Researcher: A tyrosine, flanked by leucine, tryptophan and valine, marks a hydrophobic helix on our target, a bacterial protein annotated as DNA polymerase subunit beta.

The target sequence is: MRAYIWDIPIPQQRVRDFCQRWKIAELSLFGSVLREDFGPDSDVDVLVTFSNDAQWSLYEWVEMIAELREIFGRDVDLLSRQSLRNPFRRHEILKTRETLYAA

The starting nanobody, numbered sequentially, is: QVQLVESGGGLVQAGGSLRLSCAASGYDVDEVDNGWFRQAPGKEREGVAAMRWDGPSPLYADSVKGRFTISRDKGKNTVYLQMDSLKPEDTATYYCAALADPGGFLLKLQWGQGTQVTVSS

Computed backbone of the complex, before any changes:
Amino acid sequence: MRAYIWDIPIPQQRVRDFCQRWKIAELSLFGSVLREDFGPDSDVDVLVTFSNDAQWSLYEWVEMIAELREIFGRDVDLLSRQSLRNPFRRHEILKTRETLYAA
Amino acid sequence: QVQLVESGGGLVQAGGSLRLSCAASGYDVDEVDNGWFRQAPGKEREGVAAMRWDGPSPLYADSVKGRFTISRDKGKNTVYLQMDSLKPEDTATYYCAALADPGGFLLKLQWGQGTQVTVSS
Repeated sequence: MRAYIWDIPIPQQRVRDFCQRWKIAELSLFGSVLREDFGPDSDVDVLVTFSNDAQWSLYEWVEMIAELREIFGRDVDLLSRQSLRNPFRRHEILKTRETLYAA
Repeated sequence: QVQLVESGGGLVQAGGSLRLSCAASGYDVDEVDNGWFRQAPGKEREGVAAMRWDGPSPLYADSVKGRFTISRDKGKNTVYLQMDSLKPEDTATYYCAALADPGGFLLKLQWGQGTQVTVSS
């Protein structure tokens, strides 16, 4: 059986700590990590919703991606919910996502 | 569609100056956050300069503050890094970066391919 989210260790405490430090109200996985076509070279697609008072520069985005890479043990594509303006893509992602953290 | 191309790197003596350019296509440089990062062999990539599209003043790493200046030219759709008073520890591959929001669909970090800067003592 091909491994995907169920076979990837999710360090719950590290995810919670990450979200609290980065002012993230919700963190979800989406995309291939939730399907059987996820493979050893696949990136983990992560969707975050930032709290309204978060103001992050490129420095923080690079740091967040690096920390998530350590947490999930593989490369990460980080997206914010505020950037999901296409209604068809937003609907598909929000319908199929699996939430790991909610404040 | 989105492309960032760095240029202007090279070999320079300590105390010298270089200007790096990042020519952008597929987005407008004045509508995104822009930045410069660098990575020396065996080290992690580090931020050098960053500039938000809406202000405020640019941010700089402490190690380059007062010596490096980030700027942009809307007419040429290019972001620059002016590097003055160069030191051997500035030797690295320099990457431009943009946090682009093409058409408001995705906020994704974009990178150039890098340009080498070597500062000899």

How do they meet?

Modeller: All structures and outcomes here are computed, not measured. The binder's framework and CDR2 cover that tyrosine, the target's Tyr59, while CDR3 reaches from the helix to the target's Leu79, Ser83 and Asn86.

Researcher: The first round combines L59V and L107I in the binder. Leu59 grazes target Ser57 and Tyr59, and Leu107 has a backbone hydrogen bond with target Ser83.

Modeller: The ranking is essentially unchanged, so the starting design remains the parent sequence. Val59 rests on Tyr59, and Ile107 trades the hydrogen bond for packing against Ser83.

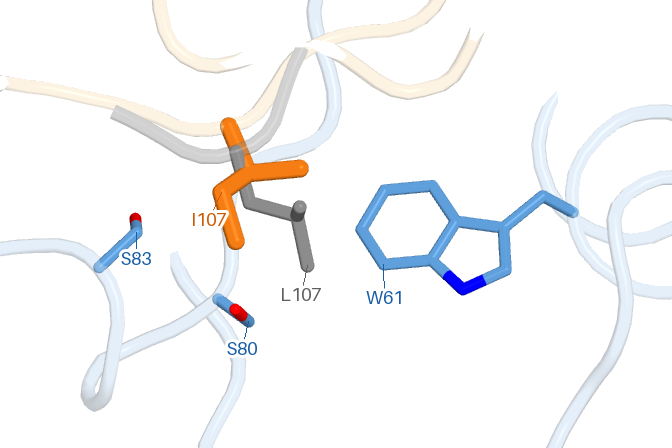
L107I with target Trp61, Ser80 and Ser83; close-ups show old side chains gray, new ones orange and target residues blue. Throughout, dashed lines are the polar contacts of just the one model drawn; the text counts only contacts that most of the models share.

Researcher: What about G104K with F105S in CDR3? Gly104 brushes target Ser83 and Arg85, and Phe105 lies against target Asn86.

Modeller: The predicted effect is neutral, and neither stays. Both new residues lack lasting contacts, suggesting this stretch contributes little as it stands.

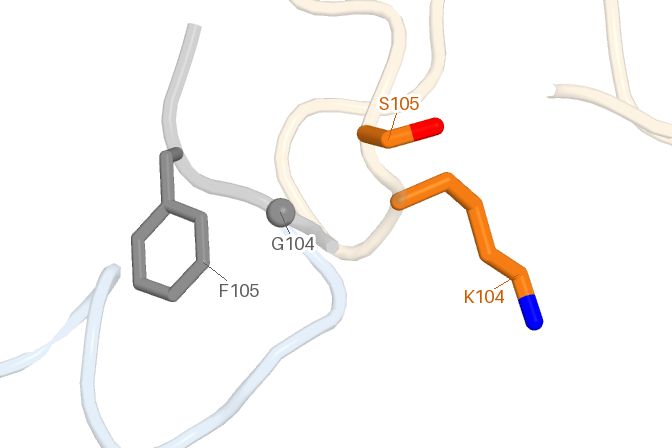
G104K and F105S, with the old binder overlaid on the new pose.

Researcher: L106G removes a side chain that leans on target Leu79.

Modeller: It ranks higher and becomes the parent sequence. Gly106 only skims the target, but binder Gly104 gains a backbone hydrogen bond with Asn86, and Phe105 reaches target Arg89. Binder Asp33 loses its packing on target Leu58. Glycine's flexibility probably lets the loop settle better.

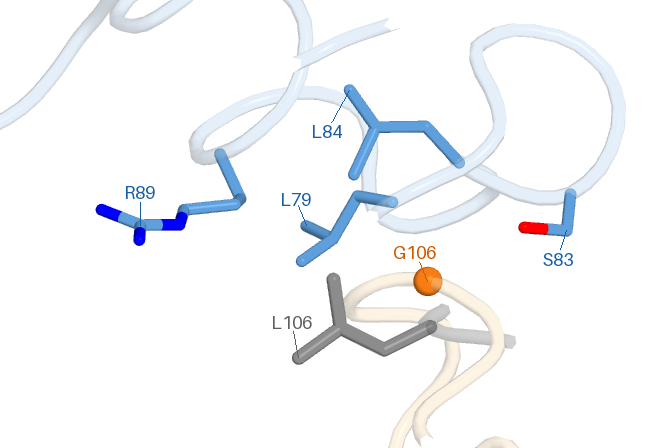
L106G with target Leu79, Ser83, Leu84 and Arg89.

Researcher: And F105L, where the ring now touches target Asn86 and Arg89?

Modeller: It ranks about level and is not kept. Leucine makes the same contacts, so an aromatic ring seems unnecessary.

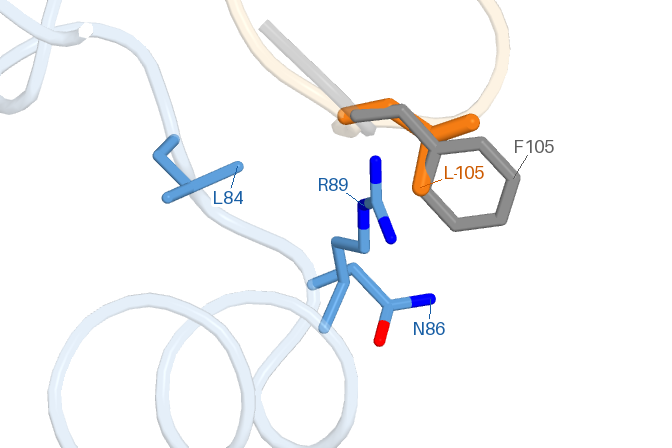
F105L with target Leu84, Asn86 and Arg89.

Researcher: A98P changes an alanine at the base of CDR3, in faint contact with target Leu58.

Modeller: The predicted effect is strongly negative, with no reliable pose. Proline restricts the backbone and lacks an amide hydrogen, which may distort the loop's base.

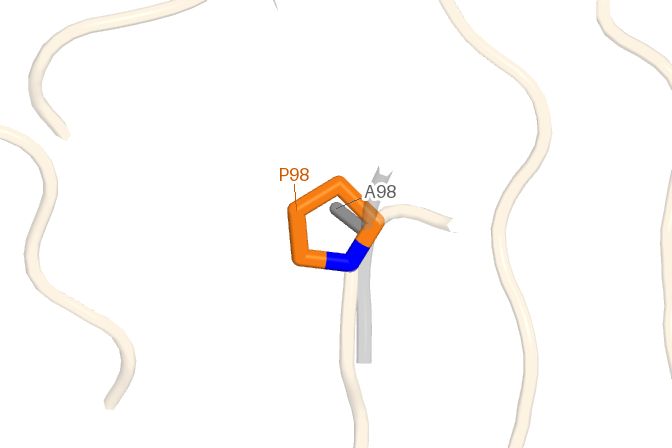
A98P overlaid on the earlier pose.

Researcher: Next come L99E and G106L. Leu99 sits against target Trp61, and Gly106 skims target Leu79, Ser83 and Leu84.

Modeller: The pair ranks far lower and has no dependable placement. The starting design accommodates Leu106, so I suspect the glutamate, a charge against a hydrophobic surface.

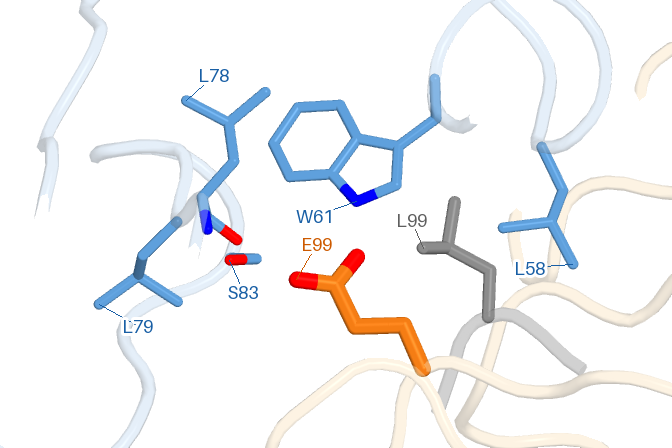
L99E with target Leu58, Trp61, Leu78, Leu79 and Ser83.

Researcher: What does L109D do? That leucine contacts target Leu58, Val62 and Ile65.

Modeller: It is predicted to impair binding severely, leaving the pose uncertain. Aspartate would probably shed water among these nonpolar side chains without finding a polar partner.

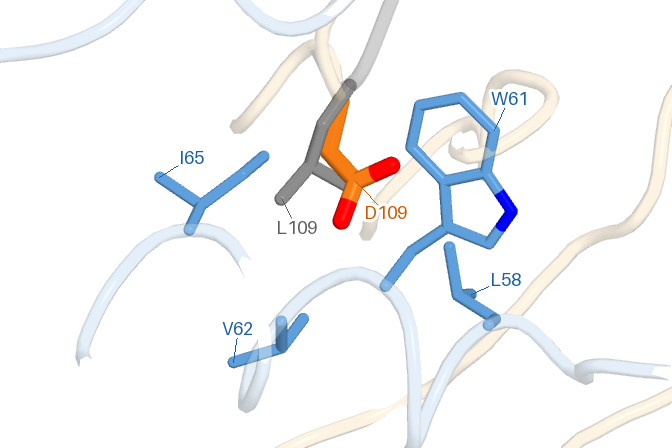
L109D overlaid on the earlier pose, with target Leu58, Trp61, Val62 and Ile65.

Researcher: L99F puts a ring where leucine meets target Trp61.

Modeller: That ranks lower. Phenylalanine touches both Leu58 and Trp61, so lost contact is not the explanation; its rigid bulk may simply fit less well.

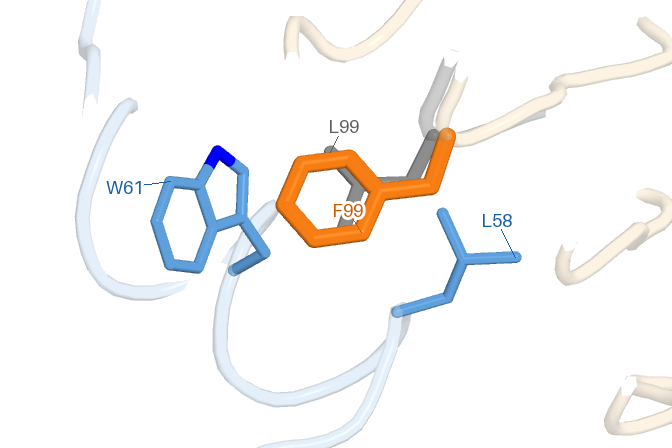
L99F with target Leu58 and Trp61.

Researcher: Now R52I with K108R. Arg52 in CDR2 hardly reaches target Trp56, and Lys108 forms a salt bridge with target Asp77.

Modeller: This is predicted to bind more tightly, and both enter the parent sequence. Ile52 packs against target Ser57. Arg108 keeps the bridge and adds contact with target Leu79, though it nears the like-charged Arg89. Binder Asp33 regains Leu58 and hydrogen-bonds to its backbone, while Leu99 reaches Ser57. Closer packing may explain the gain, but neither substitution can claim it alone.

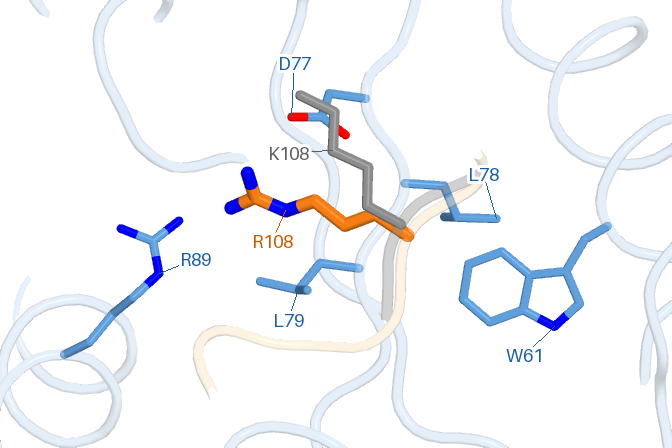
K108R with target Trp61, Asp77, Leu78, Leu79 and Arg89.

Researcher: G35V and A97Q enlarge two residues that lightly touch target Leu58.

Modeller: The ranking falls sharply, and no convincing complex emerges. These small residues may leave the room that Leu58 needs, though either change could be responsible.

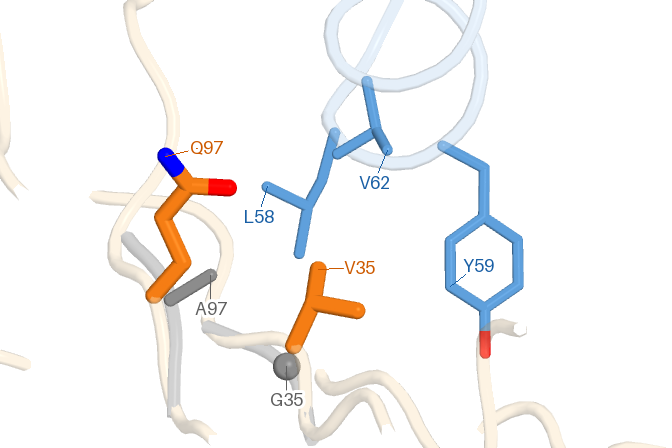
G35V and A97Q overlaid on the earlier pose, with target Leu58, Tyr59 and Val62.

Researcher: How about I52E with F105L? Ile52 rests on target Ser57, and Phe105 on target Asn86 and Arg89.

Modeller: The predicted effect is negative. Leu105 keeps its contacts and adds a backbone hydrogen bond to Arg89, but Glu52 scarcely meets Ser57, and the new contacts of binder Asp33 and Leu99 disappear. Since F105L alone was neutral, glutamate is the likelier cause.

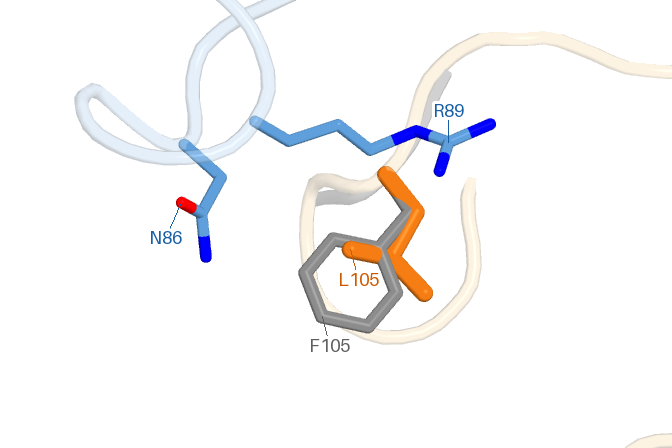
F105L with target Asn86 and Arg89.

Researcher: Then I52L with L99E. Both old residues touch target Ser57, and Leu99 also covers target Leu58 and Trp61.

Modeller: Binding is predicted to be much weaker, with no trustworthy pose. I52L is conservative, so suspicion again falls on Glu99, although it never appears alone.

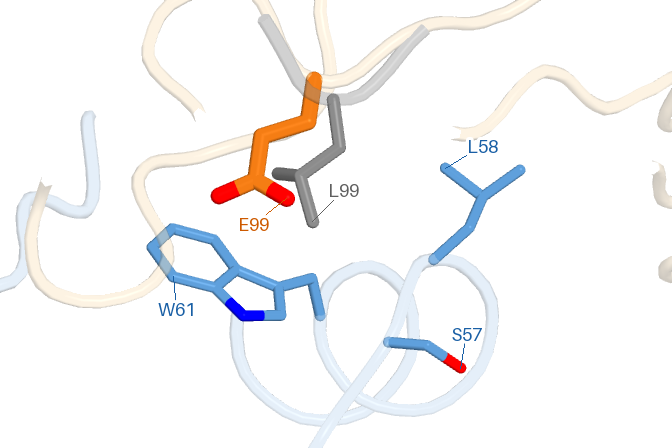
L99E overlaid on the earlier pose, with target Ser57, Leu58 and Trp61.

Researcher: This round pairs L59V and G106K. Leu59 grazes target Tyr59, and Gly106 passes target Leu79, Ser83 and Leu84.

Modeller: It ranks far lower, without a settled pose. Val59 was tolerated in the first round, which points toward lysine, perhaps crowding the loop or repelling the target's nearby arginines.

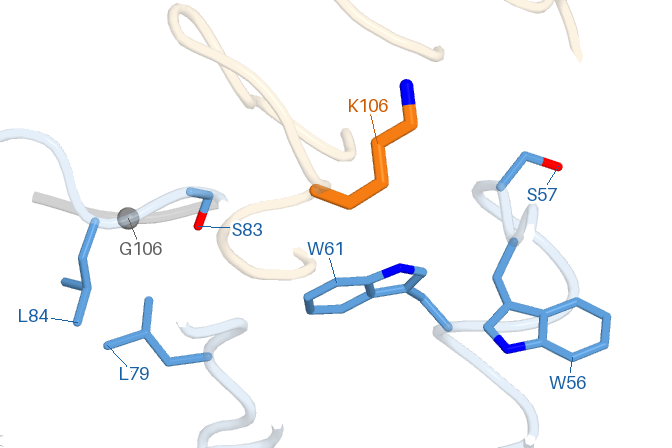
G106K overlaid on the earlier pose, with target Trp56, Ser57, Trp61, Leu79, Ser83 and Leu84.

Researcher: And L107P? The leucine contacts target Trp61, and its backbone bonds to target Ser83.

Modeller: The predicted effect is large and negative. Proline merely packs on Ser83, and binder Asp33 and Gly104 each lose a hydrogen bond. Isoleucine also gave up the Ser83 bond, without an evident penalty, so proline's rigidity or the lost Trp61 contact may matter more.

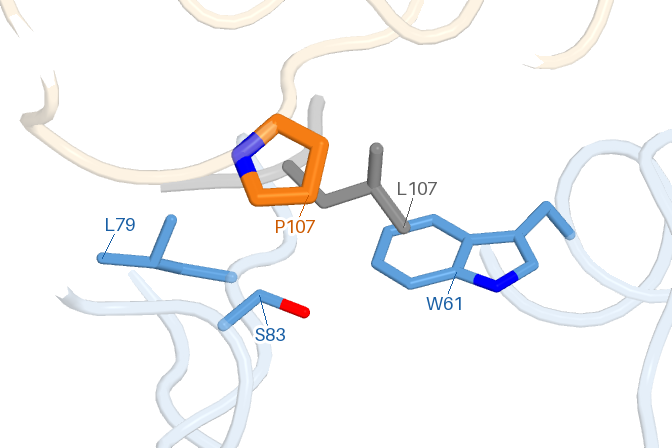
L107P with target Trp61, Leu79 and Ser83.

Researcher: Consider D101Y with G104F. Asp101 makes a salt bridge with target Arg85, and Gly104 bonds backbone to backbone with target Arg85 and Asn86.

Modeller: Together they are predicted to impair binding greatly. Tyr101 lies against Ser83 and Arg85, and Phe104 against Asn86, but the bridge and those hydrogen bonds are gone. Packing apparently cannot replace them.

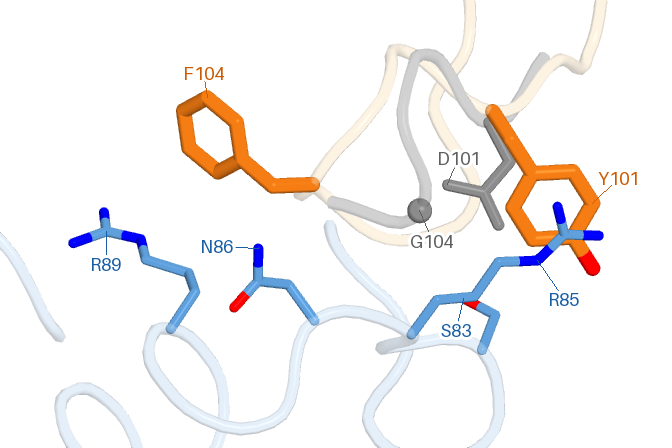
D101Y and G104F with target Ser83, Arg85, Asn86 and Arg89.

Researcher: What of L99F with G104Y? Leu99 covers target Ser57, Leu58 and Trp61, and Gly104 holds those same backbone bonds.

Modeller: This ranks much lower, and its placement is unresolved. L99F was already unfavorable, and tyrosine may disrupt the turn. Lys104 was tolerated, but before the loop gained those bonds.

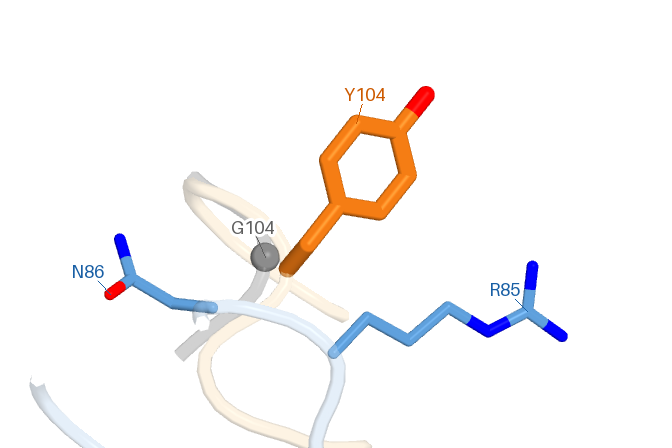
G104Y with target Arg85 and Asn86.

Researcher: D54A alters a CDR2 residue with no persistent target contact.

Modeller: It is predicted to improve binding and joins the parent sequence. Alanine makes no steady contact either, so the contacts leave this gain unexplained.

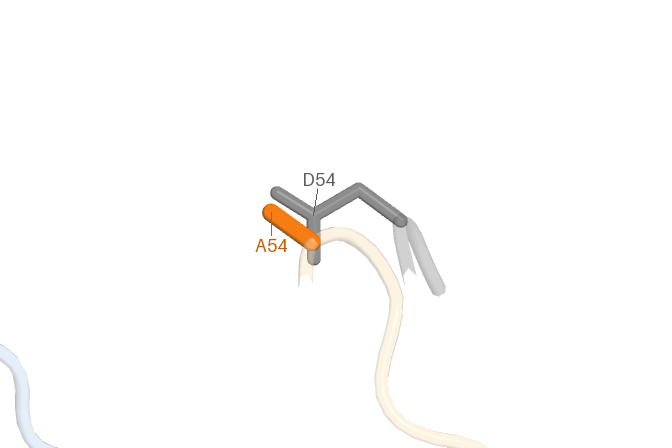
Close-up of D54A.

Researcher: Then V32A with F105L. Val32 in CDR1 has no stable target contact; Phe105 packs on target Asn86 and Arg89, with a backbone hydrogen bond to the latter.

Modeller: The pair ranks higher, and both are kept. Ala32 remains out of contact and Leu105 preserves the same interactions, so no cause is visible. F105L was neutral on an earlier parent sequence, which hints at V32A without isolating it.

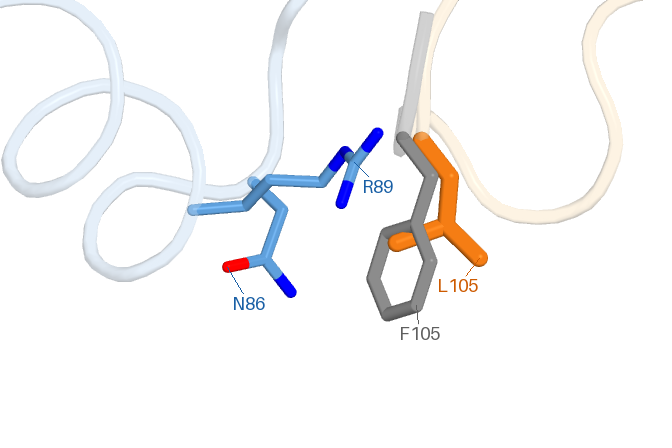
F105L with target Asn86 and Arg89.

Researcher: Which design comes out best overall?

Modeller: That last one, carrying V32A, R52I, D54A, F105L, L106G and K108R. It ranks far higher than the start, with a confidently predicted interface.

Its sequence is: QVQLVESGGGLVQAGGSLRLSCAASGYDVDEADNGWFRQAPGKEREGVAAMIWAGPSPLYADSVKGRFTISRDKGKNTVYLQMDSLKPEDTATYYCAALADPGGLGLRLQWGQGTQVTVSS

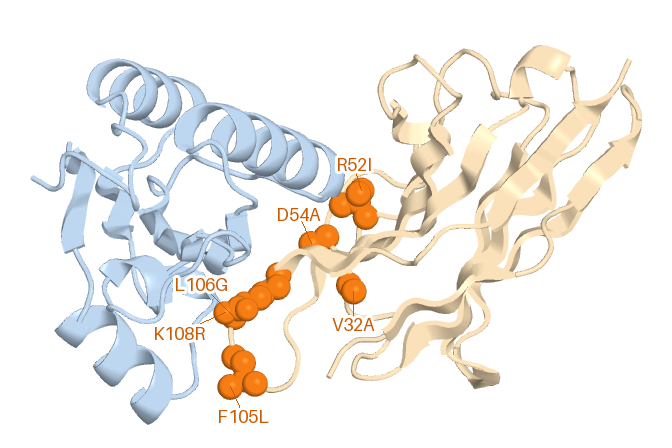
The final complex, with the target pale blue, the binder pale orange and side chains that differ from the start as orange spheres.

Researcher: So what does this target want from a binder?

Modeller: The predictions favor hydrophobic cover for the target's Leu58, Tyr59, Trp61, Val62 and Ile65, supplied by the binder's Phe37, Ala50, Leu99, Leu107, Leu109 and Trp111. At the edge, binder Ile52 meets target Ser57, and Asp33 bonds to the Leu58 backbone. They also favor glycines at binder positions 104 and 106, where the loop hydrogen-bonds to the target's Ser83, Arg85 and Asn86, leucine or phenylalanine at 105, and a positive residue at 108 facing target Asp77.

They disfavor acidic residues at binder positions 52, 99 and 109, proline at 98 or 107, and rings at 99 or 104. Enlarging 35 and 97, replacing Asp101 or putting lysine at 106 also looks risky, though much of this evidence comes from paired substitutions.